# Reading the interface of a minibinder against an adenylyltransferase

The starting design is an 89-residue helical minibinder that sits across loops and helices of a probable nicotinate-nucleotide adenylyltransferase from Chloroflexota. All structures and binding outcomes here are computed rather than measured.

Target sequence: MNASSARRSNLVSSLKIGILGGTFDPIHEGHLAIAESARVCLNLYKVIFIPAGRPWLKSDRRVTSPDHRLAMVELATRDNPHFEVSDIEIERPGPTYTVDTLSELRQSMAEGSELYLILGMDSIRELVHWHRPDLIFEMCVVVAVSRPGVANVSIPELERKFPSSTDRLKIIDGPMVDTSATEIRLHAGGNTPLCGLPDSVRDYIYEHALYTEQYVTP

Starting binder: LMTPKEFIDSLSDDQFDVFYSIYENRGSGEAIAAEEGFMKELGVDDESRKFLMKELGSEKFRKAVLKRFLEQKGIKLSEKEIDKLVKKL

This is the structural model for those sequences.
């Protein structure tokens, strides 16, 4: 191993990489605040935003096209040098599971880098129903971001159900942000200006008439 | 069979908050798996669960979720206003 290769390997081998997944339909200030809170609290090198792929099972659900969701995430994150965007789930054929995303990221990262999966406290309660939560805890540290009025998950109870979660769950205090993608979609096309999202994302929604009767989900 | 409205109305406020966070992911593989697991944990019978899983994206299901969401936020809308919004979502 040459000295140059060894130095590059050592410089990358201790990086803490945050992952924030979601549909982001649209991305909003709540997502950004959670990501930044985790980044600062845990000294993460960066946070990668990963928009969810297209639905695998046929569904009547109205989900904005991946291209629009990706574009809005790129707009929302471009001014923070610690935020990145990945289309890894959008580009994957078939069903999108977090274990597959984590596995693929680990294969592409420098050895010794640590993954931190960032979830809101409501999402951590659903984690027990995800595909292979045991493997998720093996591949990353799970970060549960607390919220006022939402009870924290019981760490001892989770560790009894999933022994692989031992020392793999962190709970951090979250921001006081009460923003919802559903509320943003409900107000789109109304008389009230959209709030709770970056100006660039709001302008994009208006430009493309997203979440209005004129928009047809592909 | 249990209808979408009956399912959503059967949830406590805390249970709805958990289900809503799953439903907000709108058909991702994780959301679909979690929605089915949540129904099983609540004791929804197999036939109703299969039906509800097929209905997750339907207008009836979206309307049931929207009405419960609005109720918990204290937002009052007429049935006509709700029907208009469901078509957008």
């Amino acid at each position: 191993m040459n000295a140059s290769s060894a130095r590059r390997s050592n410089l990358v081998s201790s990086l803490k990489i945050g992952i924030l997944g979601g549909t982001f339909d649209p991305i909003h200030e709540g997502h950004l605040a959670i990501a930044e809170s985790a980044r600062v609290c845990l000294n993460l090198y960066k946070v990668i935003f990963i928009p969810a792929g297209r639905p695998w099972l046929k569904s009547d659900r109205r989900v904005t096209s991946p291209d629009h969701r990706l574009a809005m995430v790129e707009l929302a994150t471009r001014d923070n040098p610690h935020f990145e965007v990945s289309d890894i789930e959008i580009e994957r054929p078939g069903p999108t599971y977090t274990v597959d995303t984590l596995s693929e990221l680990r294969q592409s990262m420098a050895e010794g880098s640590e993954l931190y999966l960032i979830l809101g406290m409501d999402s951590i309660r659903e984690l027990v129903h995800w595909h292979r939560p045991d493997l998720i805890f093996e591949m990353c540290v799970v970060v549960a971001v607390s919220r006022p009025g939402v009870a924290n998950v019981s760490i001892p109870e989770l560790e009894r159900k999933f022994p692989s979660s031992t020392d793999r769950l962190k709970i951090i205090d979250g921001p006081m942000v009460d923003t919802s993608a559903t509320e943003i979609r409900l107000h789109a096309g109304g008389n009230t200006p959209l709030c709770g999202l970056p100006d660039s994302v709001r302008d994009y929604i208006y430009e493309h008439a997203l979440y209005t009767e004129q928009y047809v989900t592909p | 069979l249990m209808t979408p409205k009956e399912f959503i109305d059967s949830l406590s406020d805390d249970q709805f908050d958990v289900f809503y966070s799953i439903y907000e992911n709108r058909g991702s593989g994780e959301a679909i798996a979690a929605e089915e697991g949540f129904m099983k944990e609540l004791g929804v019978d197999d036939e109703s669960r299969k039906f509800l899983m097929k209905e997750l994206g339907s207008e009836k299901f979206r309307k049931a979720v929207l009405k419960r969401f609005l109720e918990q936020k204290g937002i009052k809308l007429s049935e006509k206003e709700i029907d208009k919004l469901v078509k957008k979502l």

The binder's second helix lies against target Asp122, Arg125 and Glu126. Its third helix places Glu30 by target Tyr97 and Trp130, while its fifth and sixth helices cover target Leu186. Each design is compared with the reference, meaning the best design so far. Mutations always refer to the binder.

## Gly29Ser

Gly29, in the third helix, only grazes target Thr96 and Tyr97. Versus the starting design, Gly29Ser is predicted to bind about equally well. The serine rests against target Pro95 and Tyr97, so there seems to be room for a small side chain but little reward. Glycine stays.

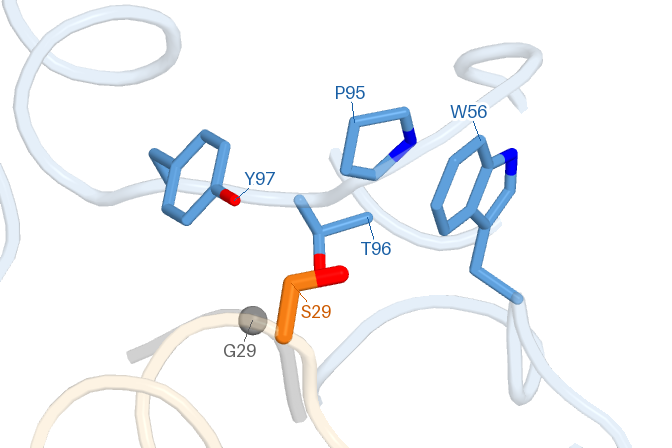
Gly29Ser near target Pro95, Thr96 and Tyr97, with the old residue gray, the new one orange and target residues blue. These views use one predicted model apiece and draw its polar contacts as dashes; the text goes by what most predictions agree on, which may be fewer bonds.

## Gly27Val and Glu30Met

Loop residue Gly27 brushes target Pro55, Trp56 and Arg61. Binder Glu30 lies against target Tyr97 and Trp130, hydrogen bonding to the Thr98 side chain and the backbones of Thr98 and His131. The pair seems to hurt predicted binding badly and is dropped. The binder can no longer be placed reliably. Methionine cannot replace those hydrogen bonds, and branched valine may strain the loop, so either could be responsible.

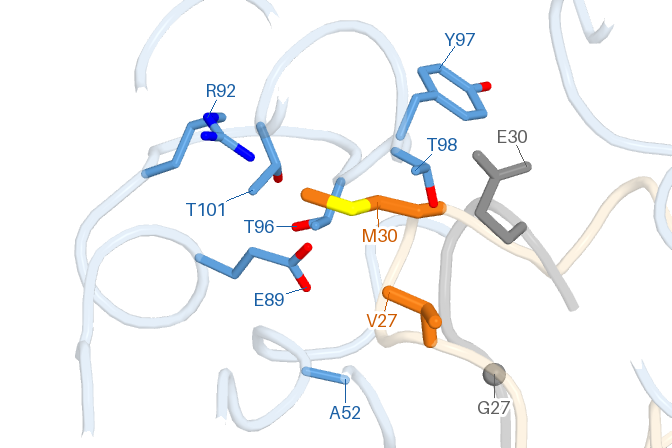
Gly27Val and Glu30Met laid onto the earlier pose, near target Thr96, Tyr97 and Thr98.

## Glu30Asp

This mutation shortens the acid that bonds to target Thr98 and His131 by one carbon. As modeled, it appears to enhance binding greatly, and it becomes the reference. Aspartate keeps the glutamate's contacts and adds a backbone-to-backbone hydrogen bond with target Thr96. Elsewhere, binder Lys84 gains a salt bridge to target Glu213. The shorter side chain probably lets the helix sit closer while still satisfying the carboxylate.

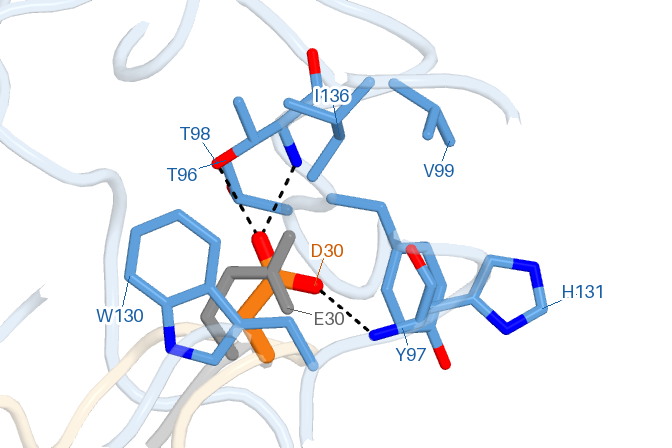
Glu30Asp among target Thr96, Tyr97, Thr98, Trp130 and His131.

## Gly37Gln

Gly37, further along the third helix, makes only glancing contact with target His129. Predicted affinity for the Gly37Gln variant goes down, so glycine stays. Glutamine leans on the histidine, but binder Glu41 loses its hydrogen bond and packing there, and the binder's Lys84 salt bridge goes too. The new side chain may displace a more useful partner.

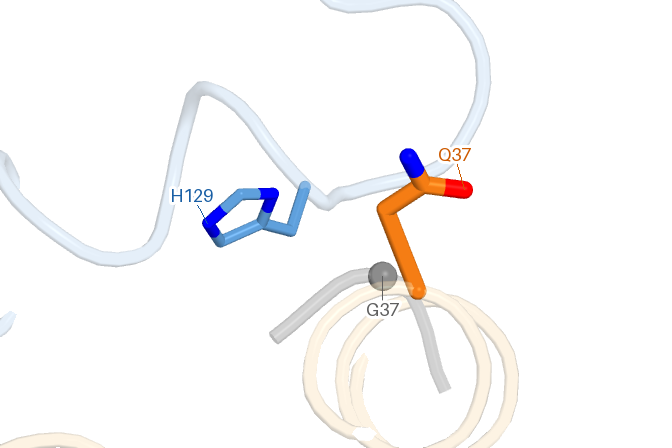
Gly37Gln beside target His129.

## Ser21Asp and Gly27Ser

In the reference, Ser21 of the second helix hydrogen bonds to target Glu126, and binder Gly27 skims target Pro55 and Trp56. With both mutations, the binder is expected to bind about as strongly, and neither is kept. Asp21 hydrogen bonds to target Ser123, and Ser27 to target Thr23. However, the new acid sits near target Glu126, and binder Glu35 and Leu56 let go of target Arg61. Gains and costs plausibly cancel.

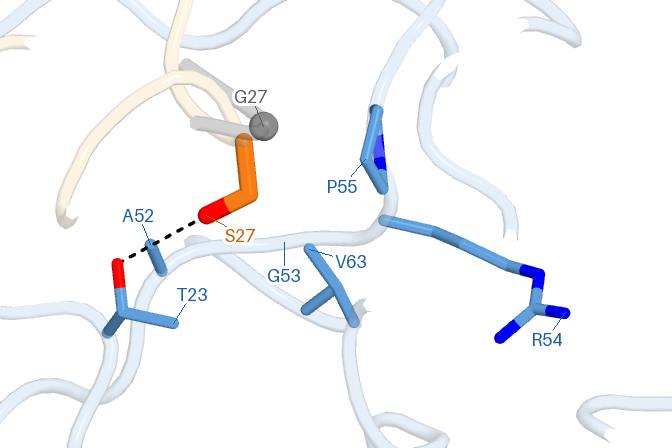
Gly27Ser near target Thr23 and Pro55.

## Asp30Tyr

Asp30 hydrogen bonds to target Thr96, Thr98 and His131 beside the rings of Tyr97 and Trp130. Against the reference, Asp30Tyr is predicted to leave a far poorer binder, so aspartate stays. No dependable bound arrangement emerges. Despite the aromatic neighbors, this site probably needs a compact hydrogen-bond acceptor and cannot fit another ring.

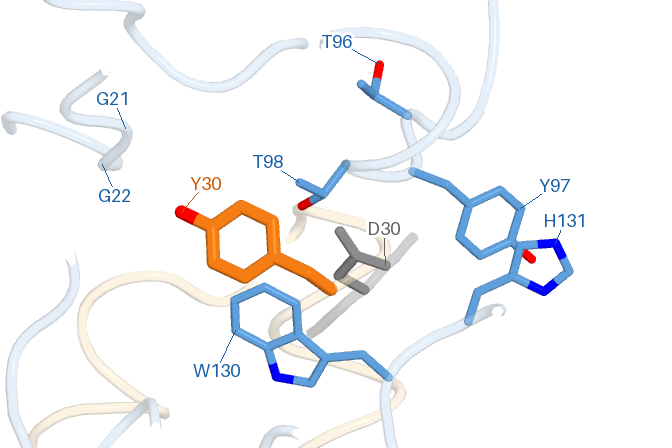
Asp30Tyr with target Tyr97, Thr98, Trp130 and His131.

## Arg26Asn

Arg26, in the loop after the second helix, rests on target Val63 in the reference. Arg26Asn is computed to bind about equally well and is not carried forward. Asparagine only brushes target Pro55 and Val63, suggesting that the arginine's packing contributes little.

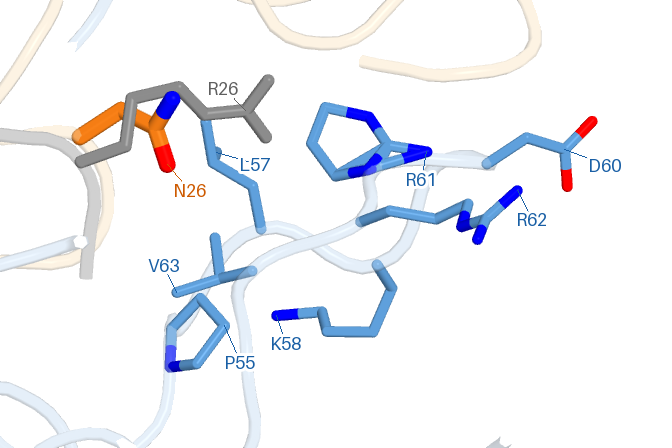
Arg26Asn near target Pro55, Arg61 and Val63.

## Gly27Ala and Asp30Asn

This design adds a methyl group to Gly27, near target Pro55 and Trp56, and neutralizes Asp30, the partner of target Thr96, Thr98 and His131. The combination seems to do little to predicted binding, and the reference stands.

Asn30 retains only a hydrogen bond to target Thr98 and packing on Trp130. Meanwhile, binder Asn25, Arg26 and Ala27 all gain hydrogen bonds to target Thr23. A better-attached loop may offset a weaker anchor, though the effects are not separated.

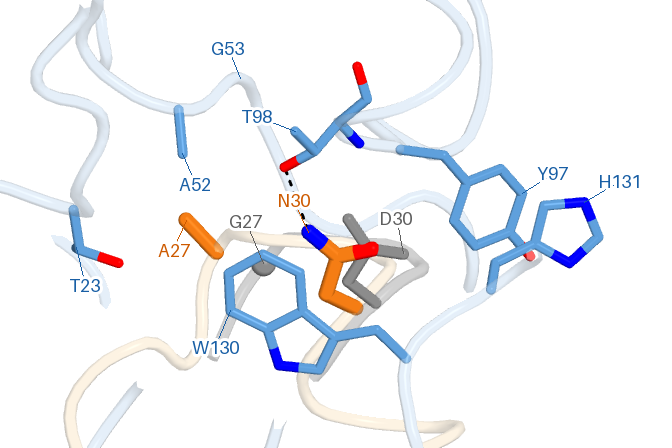
Gly27Ala and Asp30Asn with target Thr23, Thr98 and Trp130.

## Glu35Tyr

Glu35, in the third helix, forms a salt bridge with target Arg61. In the model, Glu35Tyr appears to leave binding essentially unaffected, and it is set aside. Tyrosine finds no lasting partner, but binder Arg26 pairs with target Asp60, and binder Ser21 bonds to target Ser123. The original bridge looks dispensable or replaceable.

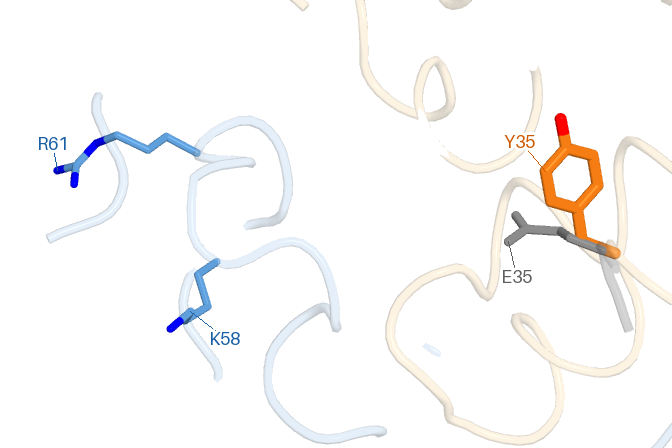
Glu35Tyr near target Lys58 and Arg61.

## Arg62Glu and Leu66Val

In the fifth helix, binder Arg62 sits near the target's own Arg62, a like charge, and binder Leu66 touches target Leu186. Predicted affinity for the double mutant stays about the same, so neither mutation is kept. Neither new residue holds a steady target contact. Relief of repulsion may balance lost packing, or both may be minor.

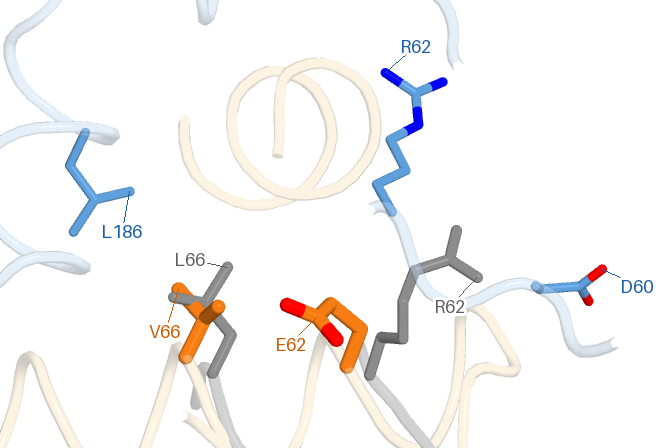
Arg62Glu and Leu66Val with target Asp60, Arg62 and Leu186.

## Lys84Asp

Lys84, in the sixth helix, forms the salt bridge to target Glu213. With its charge reversed, the binder is expected to hold the target about as strongly, and lysine stays. Aspartate makes no persistent contact, and binder Lys88 loses a hydrogen bond to the backbone of target Leu186. The bridge seems worth little, as is common when water competes for charged groups.

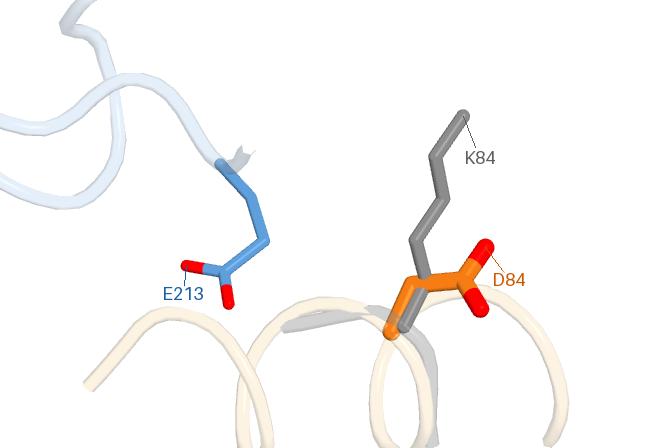
Lys84Asp beside target Glu213.

## Ile22Ala

Ile22, in the second helix, lies against target Glu126 and hydrogen bonds to it through the binder backbone. Ile22Ala is predicted to make a better binder, and it joins Asp30 in the reference. Alanine preserves both interactions. Binder Ala34 now reaches target Glu126 and binder Asn25 bonds to target Thr23, although binder Ile32 and Lys84 lose contacts. Removing bulk probably lets the neighboring helices settle around the glutamate.

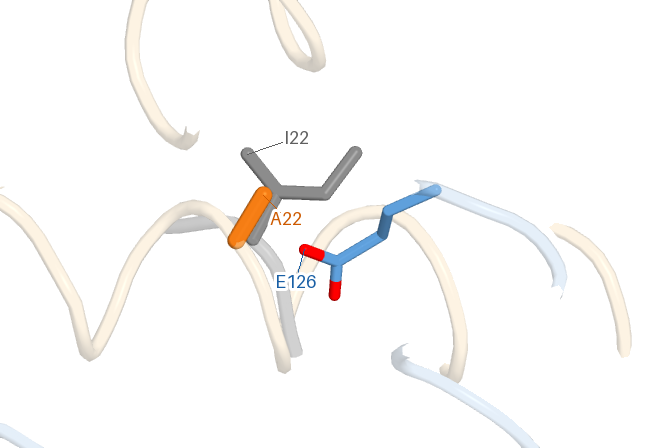
Ile22Ala beside target Glu126.

## Asp30Asn and Lys88Glu

Asp30 bonds to target Thr98 and His131, while Lys88, in the sixth helix, donates hydrogen bonds to the backbones of target Leu186, Ala188 and Tyr211. Versus the reference, this pair is predicted to bind far worse and is dropped.

Asn30 again loses the bonds to the target backbone, and Glu88 only skims target Thr212 and Glu213. Glutamate cannot donate to carbonyls and may be repelled by target Glu213. Since asparagine is tolerated alongside Gly27Ala, the loss could reflect Glu88, missing loop compensation, or both.

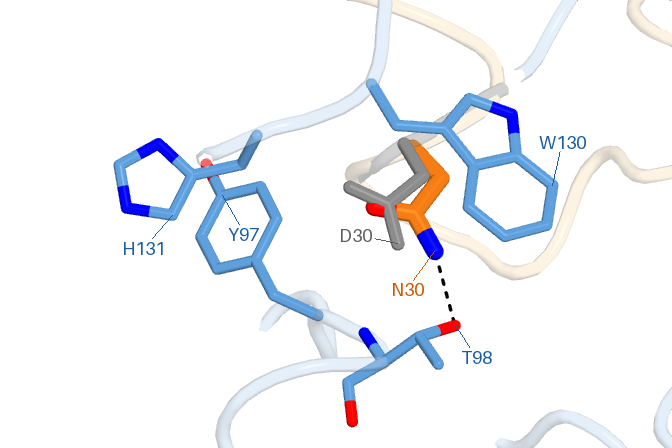
Asp30Asn with target Tyr97, Thr98, Trp130 and His131.

## Lys88Leu

Here Lys88 changes alone, giving up the amine that bonds to the target backbone. The mutation seems to do almost nothing to predicted binding, and the reference holds. Leucine lies against target Thr212 and Glu213, and binder Ile32 regains target Leu57. Packing can apparently stand in for the hydrogen bonds, so positive charge is not essential here.

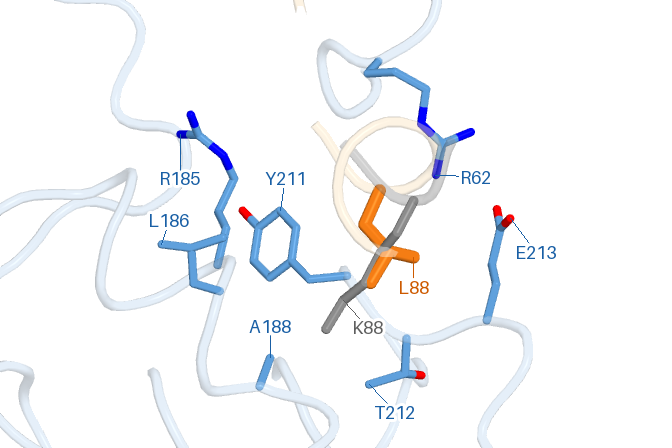
Lys88Leu near target Tyr211, Thr212 and Glu213.

## Leu85Ala and Lys88Arg

Leu85 contacts target Leu186, and binder Lys88, a helical turn away, bonds to the target backbone and rests on Tyr211. Modeled together, the mutations appear to enhance binding, and both enter the reference.

Ala85 hardly reaches target Leu186. Arg88 hydrogen bonds to the backbones of target Arg185, Leu186 and Tyr211 and nestles against Leu186, Gly189 and Thr212. Binder Ile75 also meets target Glu183. Alanine may make room for arginine's broad donor group, but neither mutation can be credited alone.

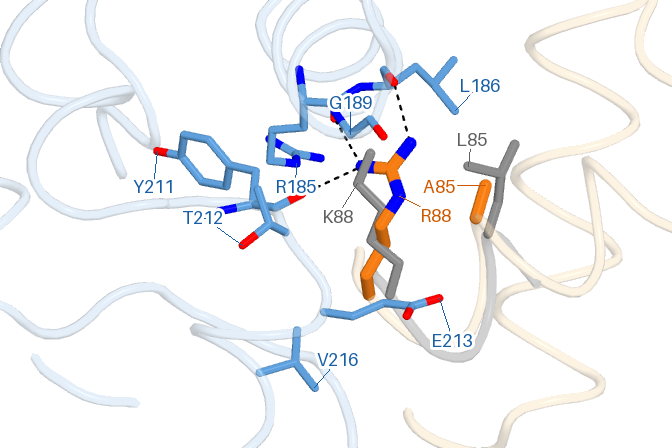
Leu85Ala and Lys88Arg with target Arg185, Leu186, Gly189 and Tyr211.

## Arg26His

In this reference, Arg26 forms a salt bridge with target Asp25, hydrogen bonds to target Thr23 and Arg62, and touches Val63, but lies near positively charged target Arg185. Predicted affinity for Arg26His is about unchanged, so arginine stays. Histidine sits against target Pro55, Arg61 and Val63, while binder Glu35 loses its salt bridge. New packing and reduced repulsion may make up for the lost polar contacts.

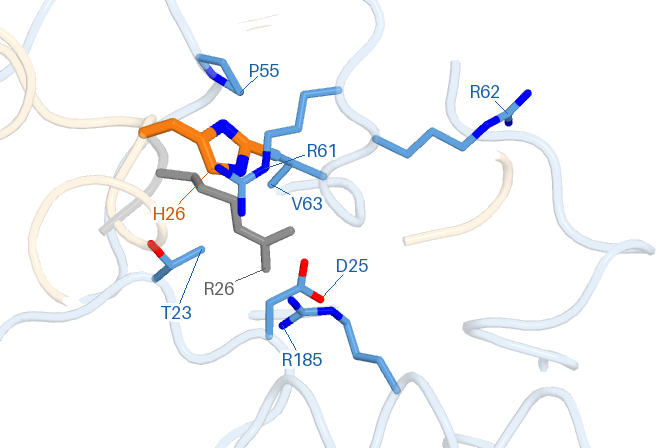
Arg26His near target Asp25, Pro55, Arg61 and Val63.

## The best design and what the target favors

The best design carries Ile22Ala, Glu30Asp, Leu85Ala and Lys88Arg. It is predicted to bind far better than the start, with a confidently modeled interface.

Final sequence: LMTPKEFIDSLSDDQFDVFYSAYENRGSGDAIAAEEGFMKELGVDDESRKFLMKELGSEKFRKAVLKRFLEQKGIKLSEKEIDKAVKRL

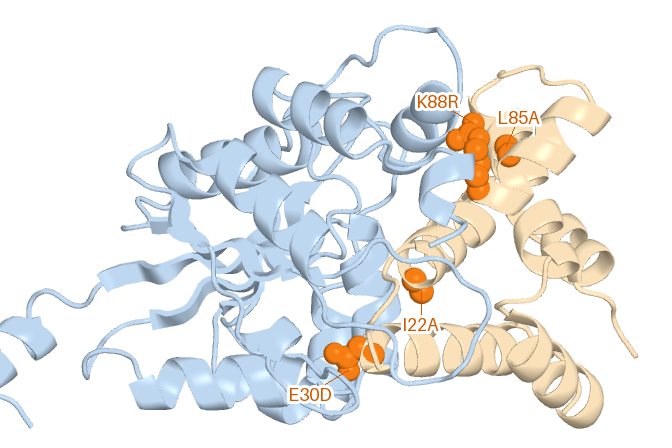
The final complex, with the target pale blue, the binder pale orange and the side chains that differ from the start as orange spheres.

Above all, the predictions favor aspartate at binder position 30, accepting hydrogen bonds from target Thr98 and His131. They also favor a small residue at position 22, against target Glu126, and the pairing of binder Ala85 with Arg88, which engages the target backbone around Leu186 and Tyr211. Binder Tyr20 and Phe69 contact target Thr182 throughout the start and final models' shared patch, but are untested.

The predictions argue against tyrosine at binder position 30, glutamine at 37, and the pairs Val27 with Met30 and Asn30 with Glu88. Salt bridges from binder positions 26, 35 and 84 can each be given up at little predicted cost. This target appears to reward side chains sized to reach its backbone more than it rewards matching its surface charges.